A nanobody against a helical face of a nucleotide pyrophosphohydrolase

The surface covered by the binder was built from helices and mixed charged side chains with aromatic and aliphatic ones. It belonged to a nucleotide pyrophosphohydrolase from Candidatus Thermoplasmatota, possibly a single domain of that protein. All structures and outcomes here were computed by modelling and scoring interfaces, and none was measured.

Target sequence: MRISEAQRLIREMYFQRDRARGLLGTYLWFIEEVGELAEAMREGEGMEEEFADVLAWLLSLANLVGVDVEGAFLSKYYDKAPGRS

Starting nanobody: QVQLVESGGGLVQAGGSLRLSCAASGRSFNRYTIAWFRQAPGKEREFVAAVRRDGSTEYADSVKGRFTISRDNAKNTVFLQMNSLKPEDTAVYYCAAIGPYDPTVSEFFADYWGQGTQVTVSS

Predicted complex (target, then binder):
Amino acid sequence: MRISEAQRLIREMYFQRDRARGLLGTYLWFIEEVGELAEAMREGEGMEEEFADVLAWLLSLANLVGVDVEGAFLSKYYDKAPGRS
Amino acid sequence: QVQLVESGGGLVQAGGSLRLSCAASGRSFNRYTIAWFRQAPGKEREFVAAVRRDGSTEYADSVKGRFTISRDNAKNTVFLQMNSLKPEDTAVYYCAAIGPYDPTVSEFFADYWGQGTQVTVSS
């Protein structure tokens, strides 16, 4: 699954709730989930689920502010020089 | 992810009492508002009671004074004590988890739901 496909899936599932919650509330949820991941890493259990949740909340934030995460990542970290795509 | 399981439902005579339990498994139960909803046959699901992470509570007007919600975070469990039960309280009762940063205690924001427990109040 591509990052753009995951981002569309998250938009389909959550965008209406995320808009009603607002950007600040959605950001607070993202930070809460990062804390959950940290706890899972400390305990050595449940990391896979928490990584998935952190990614999902990041994509929710991106959808609220209109950022294409895959495009932004490629632009910053992967040069599209001729002969590379 | 939180999994919720209700228990304590059953058949009781009008005026009687029941205590429902909502047991949670998974991480971060303590961060959620836990709410009870109920649905009678042929009716829409309706809010009953909620307890927030800080212990504050909210009740539907139809149950105020008769129902008491409480939480035991050490046991990852929320209880609904239902007293002075009426036939109108007959329904399937569901517990749900709602995030602490969601603006209202409503079905719209409920992330996780239990399977429900039947409460039947006979006259």
């Amino acid at each position: 699954m591509r990052i753009s496909e995951a981002q569309r899936l998250i938009r389909e599932m959550y965008f209406q709730r995320d808009r009603a919650r607002g950007l600040l509330g959605t950001y607070l949820w993202f930070i809460e989930e990062v804390g959950e991941l940290a706890e899972a890493m400390r305990e050595g259990e449940g990391m896979e689920e928490e990584f998935a949740d952190v990614l999902a909340w990041l994509l929710s934030l991106a959808n609220l502010v209109g950022v294409d995460v895959e495009g932004a990542f490629l632009s910053k970290y992967y040069d599209k020089a001729p002969g590379r795509s | 992810q939180v999994q919720l399981v209700e228990s304590g439902g059953g058949l009781v005579q009008a005026g009687g009492s029941l205590r429902l339990s909502c047991a949670a498994s998974g991480r971060s139960f303590n961060r959620y508002t836990i709410a009870w909803f109920r649905q009678a046959p042929g009716k829409e699901r309706e809010f009953v009671a909620a307890v927030r992470r800080d212990g504050s509570t909210e009740y539907a007007d139809s149950v105020k004074g008769r129902f008491t919600i409480s939480r035991d975070n050490a046991k990852n469990t929320v209880f609904l004590q239902m007293n002075s039960l009426k036939p109108e309280d007959t329904a399937v009762y569901y517990c749900a988890a709602i995030g602490p940063y969601d603006p209202t205690v409503s079905e719209f924001f409920a992330d996780y739901w239990g399977q429900g427990t039947q409460v039947t109040v006979s006259s």

Residues are numbered straight along each chain, without an antibody scheme. Every swap was in the nanobody, and each variant was compared with the parent, the best design up to that point. The first parent could not be placed on the target with confidence.

The first variant, R53K + F109Q, was inferior by the score. It exchanged one positive side chain for another in CDR2 and made an aromatic CDR3 position polar. Neither it nor the parent docked reliably, so no contact could explain the decline.

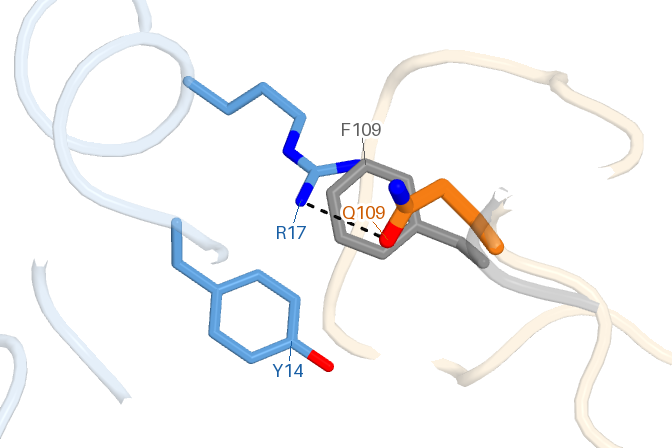
F109Q near target Y14 and R17, with the old binder laid onto the new pose; close-ups show the old side chain in gray, the new one in orange and target residues in blue. In every panel, a dashed line is a polar contact in that particular model; some don't hold up in repeat predictions, and the text doesn't count them.

R27D + F108M was expected to hurt. It reversed a charge in CDR1 and replaced a CDR3 ring with a flexible chain. The placement remained uncertain, and the effects of the two swaps could not be separated.

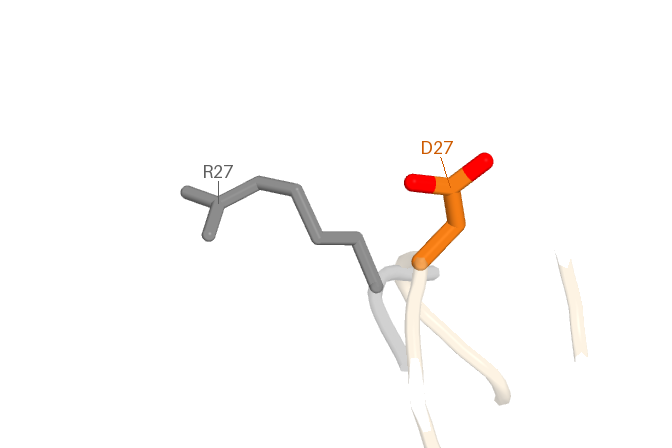
R27D, with the old binder laid onto the new pose and no target residue close enough to draw.

S28G left the score about where it was. Removing this small CDR1 side chain did not settle the nanobody on the target, and the starting design remained the parent.

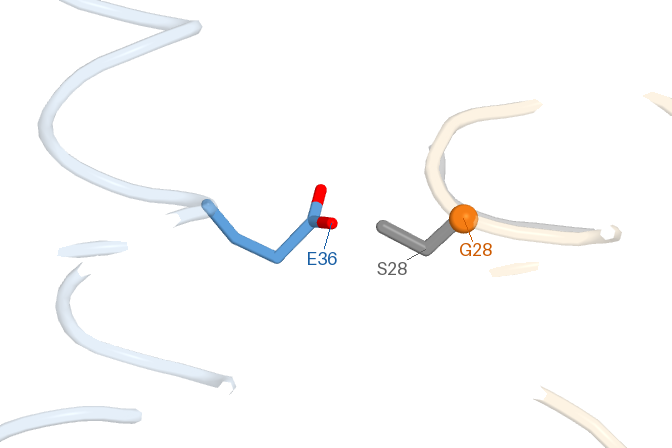
S28G, shown with target E36.

With R31K, the prediction was essentially unchanged. Lysine preserved the positive charge in CDR1, but without a dependable pose this said little about which side chain the position preferred.

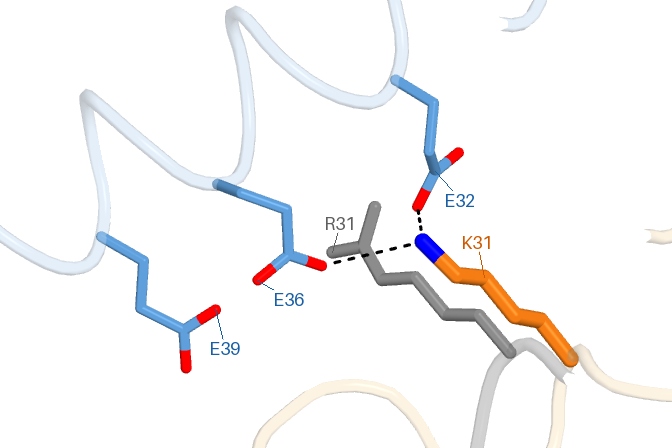
R31K, shown with target E32, E36 and E39.

R27V + D102W + F108Y scored as inferior. It removed a charge from each of CDR1 and CDR3 and added aromatic bulk to the latter. There was still no trustworthy interface from which to read a cause.

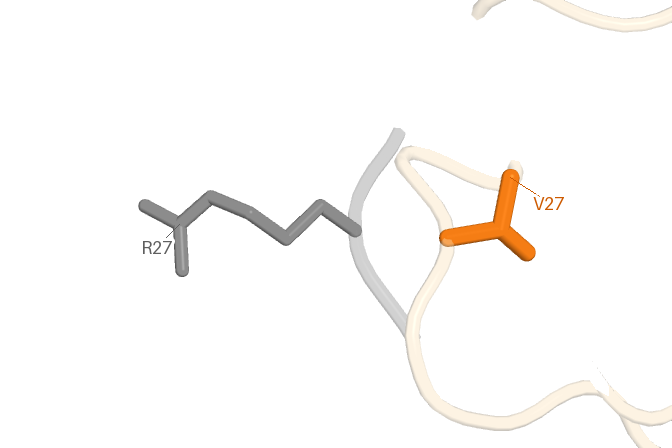
R27V, with the old binder laid onto the new pose and no target residue near enough to show.

S28K + D111E was expected to help, and it became the parent. A definite pose now emerged. In CDR1, K28 formed salt bridges with the target's E33, E50 and D53 and lay against its E36, while E111 in CDR3 only grazed the target's R17. A long, positive side chain suits such a cluster of carboxylates, which made lysine the likelier contributor, although the swaps were not tested separately.

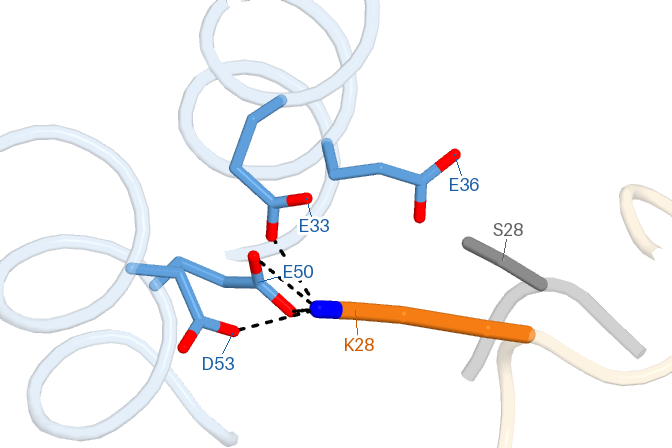
S28K, shown with target E33, E36, E50 and D53.

K28S + F108I + E111D proved far inferior by the score. It undid both recent swaps and replaced the ring of F108, which had rested on the target's Q16, R17 and A20 and made a backbone hydrogen bond to R17. The pose became unreliable again. Losing the lysine's salt bridges was a plausible cause, but the other swaps could have contributed.

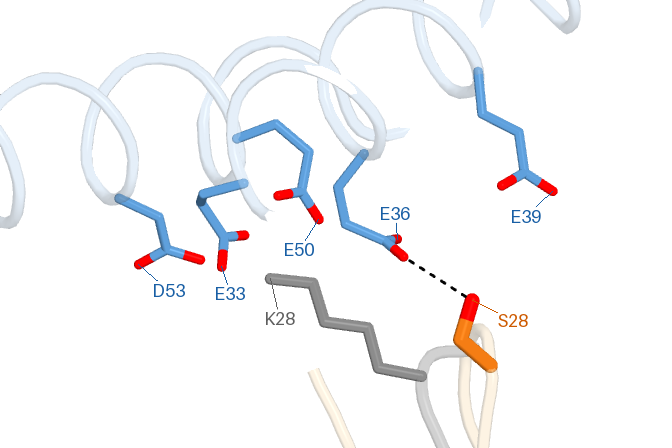
K28S, shown with target E33, E36, E39, E50 and D53.

R31Y + P100M was predicted to hurt badly. In the parent, the nanobody's R31 paired with target E33 and E36 and leaned on target W29, which P100 of CDR3 also touched. Tyrosine could not supply the charge, and methionine lacked proline's restraint on the backbone. Either loss might explain why no convincing pose survived.

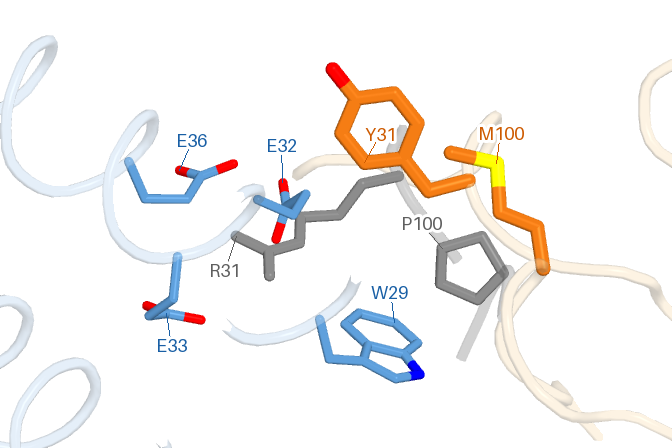
R31Y + P100M, shown with target W29, E32, E33 and E36.

R31Y + P103A also came out far inferior. P103 in CDR3 had packed against the target's R21, and this variant too lacked a clear placement. The shared R31Y suggested that the acidic surface needed a positive partner there, though each time a proline had been removed as well.

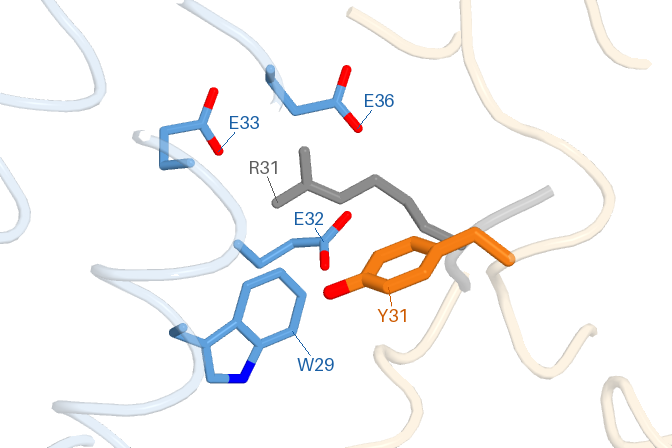
R31Y, shown with target W29, E32, E33 and E36.

N30R + T33N + D102A was superior by the score and was carried forward. Neither CDR1 position touched the target steadily, before or after. In CDR3, D102A gave up a salt bridge to target R21 for a glancing contact, and P103 lost its packing on that arginine. Meanwhile the nanobody's R31 gained a salt bridge to target E32, and A110 gained a backbone hydrogen bond to target R17. The loops may have settled into a better fit, but the contacts did not identify the responsible swap.

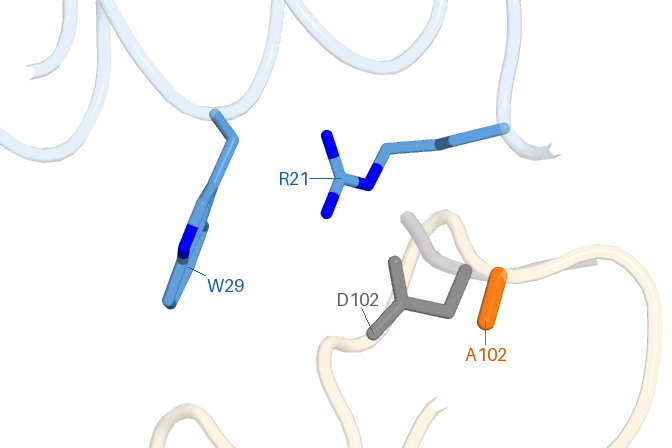
D102A, shown with target R21 and W29.

A110E was expected to hurt severely. The parent's A110, in CDR3, had hydrogen-bonded through its backbone to target R17, and with glutamate the pose could no longer be trusted. An acid might seem a natural partner for that arginine, but target W29, W57 and E33 were also nearby. A larger, negative side chain probably met crowding or repulsion there.

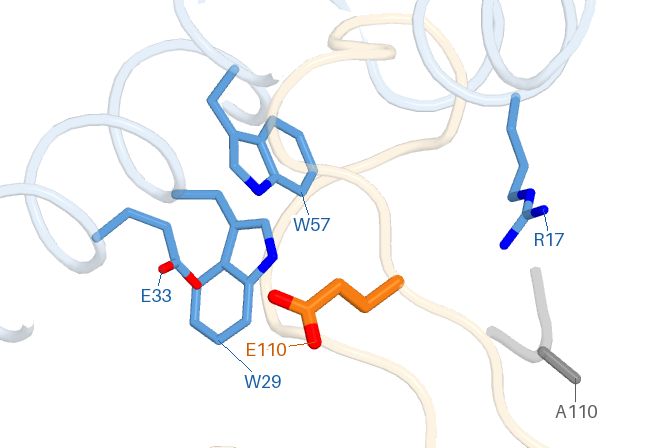
A110E with target R17, W29, E33 and W57, the variant laid onto the earlier design's pose.

For K28R + Y32M + F109W, the score was far inferior. The parent's K28 had engaged the acidic cluster, its Y32 had packed on target W29, and its F109 had lain against target R17 and A20. The variant had no dependable pose. Keeping the charge at position 28 was therefore not enough to carry this combination, though any of the changes in shape could have been at fault.

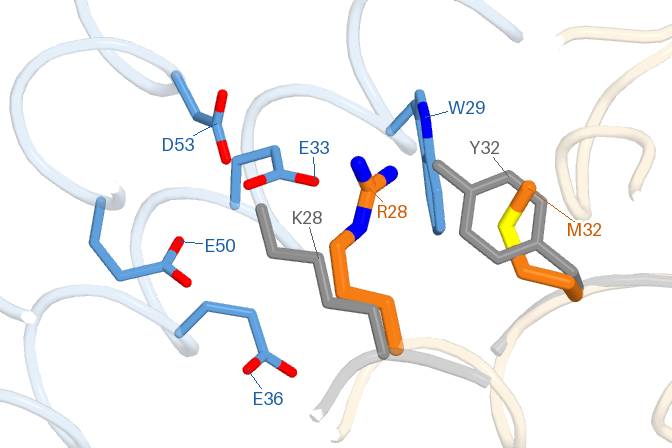
K28R + Y32M with target W29, E33, E36, E50 and D53, the variant laid onto the earlier design's pose.

Y101F was predicted to hurt. This CDR3 ring still packed on the target's G25, L28, W29 and E32, but it lost its hydrogen bond to E32 and its contact with R21. Elsewhere, the nanobody's R31 left target W29 and A110 lost its bond to target R17. New contacts from E111 to R17 and W29, including a salt bridge to the arginine, did not compensate. Since only a hydroxyl had been removed, that group probably helped hold the ring in position.

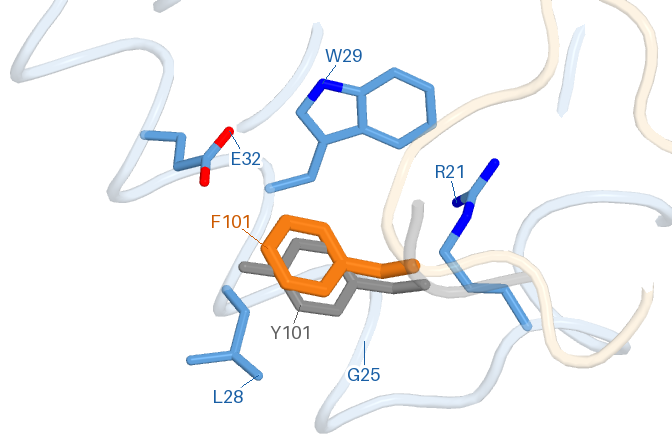
Y101F, shown with target R21, G25, L28, W29 and E32.

G99I was expected to help greatly, and it gave the next parent. Glycine at this CDR3 position had made no lasting contact, whereas isoleucine packed against the target's R21, W29 and W57. A branched hydrocarbon suits tryptophan rings and the aliphatic stem of an arginine, so it probably filled an empty space between them. F109 also reached target R21, and E111 gained packing and a salt bridge with target R17. The gain came despite the loss of the salt bridge from the nanobody's R31 to target E36 and of a contact between its Q1 and target E49.

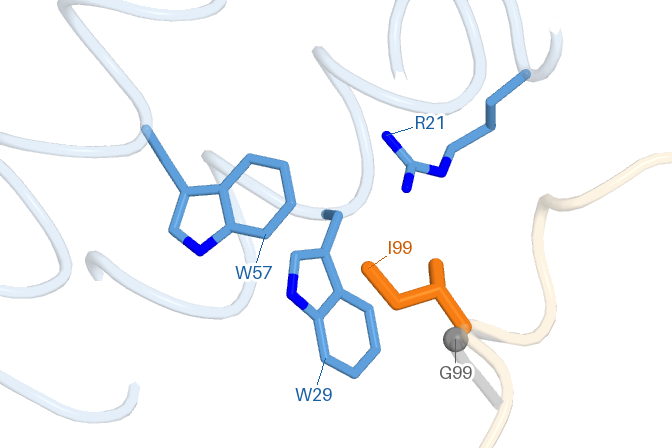
G99I, shown with target R21, W29 and W57.

I99G + E111D was far inferior by the score. Glycine vacated the space beside the tryptophans. The shorter aspartate kept a salt bridge to target R17 but lost glutamate's packing there and its bridge to target R21. F108 lost its backbone bond to R17 and F109 its contact with R21, although the nanobody's R31 recovered its pairing with target E36. Given the effect of G99I alone, removing isoleucine probably accounted for much of the drop.

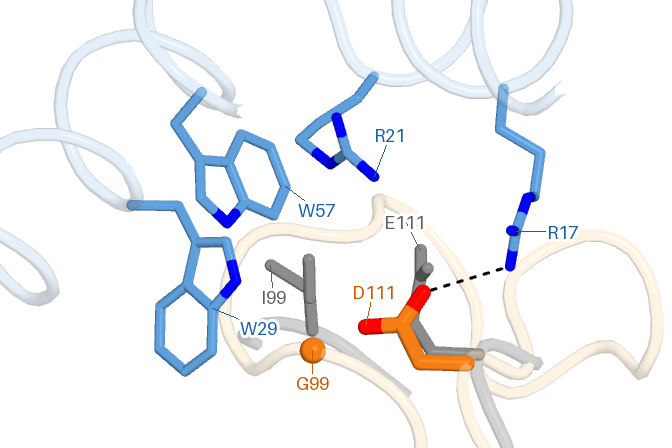
I99G + E111D, shown with target R17, R21, W29 and W57.

R31K + R53K was expected to do substantial harm. In the parent, R31 bridged to target E32 and E33 and packed on W29 and E36, while R53 of CDR2 also paired with target E32. With lysines, no reliable pose remained, although the charge was unchanged. Arginine's longer reach and flat, multiply hydrogen-bonding tip may have mattered at one or both sites. R31K alone had been neutral earlier, but in a design with no settled interface to lose.

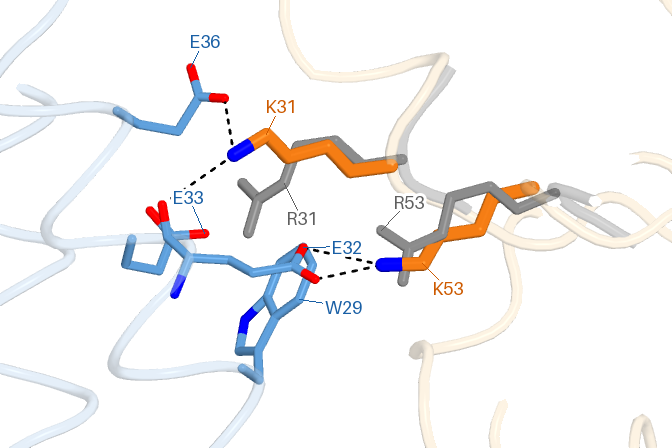
R31K + R53K, shown with target W29, E32, E33 and E36.

By the score, K28S + E111D was inferior. Serine made no consistent contact where lysine had bridged to target E33, E50 and D53, and aspartate again paired with target R17 but not R21. A110 lost its backbone bond to R17, while Y101 regained contact with R21. The nanobody nevertheless held a pose without the two swaps that had first produced one, perhaps because I99 now anchored it.

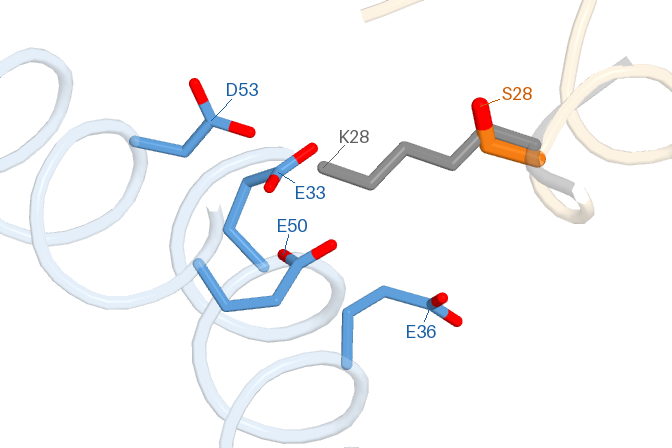
K28S, shown with target E33, E36, E50 and D53.

P103Y + F108W was predicted to hurt considerably. Proline had only brushed the target's A20 and R21, and tyrosine found no steady partner. Tryptophan retained packing on target Q16 and A20 but lost both of phenylalanine's interactions with R17. E111 also lost its packing on R17 and its salt bridge to R21. The added bulk, or the missing proline, may have shifted this stretch of CDR3.

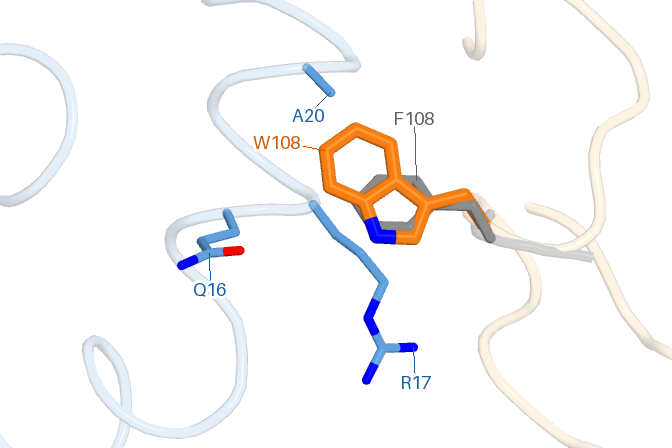
F108W, shown with target Q16, R17 and A20.

The best design overall was thus the one produced by G99I, carrying S28K + N30R + T33N + G99I + D102A + D111E. It was far superior to the start by the score, although its modelled interface was only moderately confident.

Final nanobody: QVQLVESGGGLVQAGGSLRLSCAASGRKFRRYNIAWFRQAPGKEREFVAAVRRDGSTEYADSVKGRFTISRDNAKNTVFLQMNSLKPEDTAVYYCAAIIPYAPTVSEFFAEYWGQGTQVTVSS

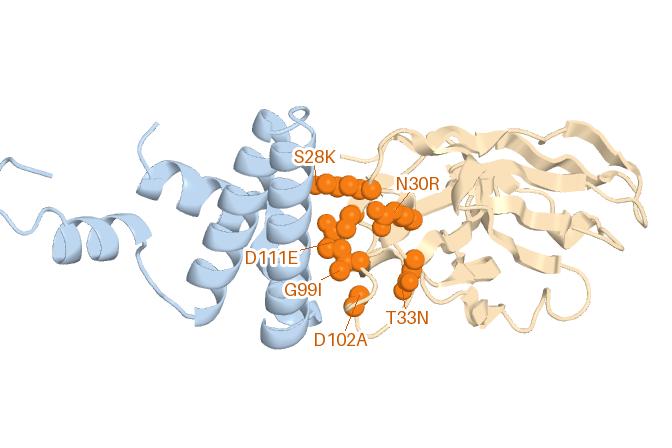
The whole final complex, with the target in pale blue, the binder in pale orange and the side chains that differ from the start as orange spheres.

The predictions favored a binder that matched the target's acidic stretch, its tryptophans and its basic edge together. The acidic stretch called for positive side chains: the nanobody's K28 against target E33, E50 and D53, R31 against E32 and E33, R53 against E32, and R27 against E36 and E43. Around target W29, the preference was for close packing from the nanobody's Y32, I99, P100 and Y101. Single swaps gave the clearest support for isoleucine at 99, which also reached target R21 and W57, and for tyrosine at 101, with its hydroxyl bonded to target E32. Along target Q16, R17, A20 and R21, the favored arrangement was phenylalanine at binder positions 108 and 109, a small alanine at 110, and a glutamate at 111 long enough to reach both arginines.

The predictions argued against leaving position 99 empty, removing the hydroxyl at 101 or putting glutamate at 110. On the weaker evidence of combined swaps, they also disfavored stripping positive charge from CDR1, treating lysine and arginine as interchangeable, replacing the CDR3 prolines, and enlarging the rings at 108 and 109.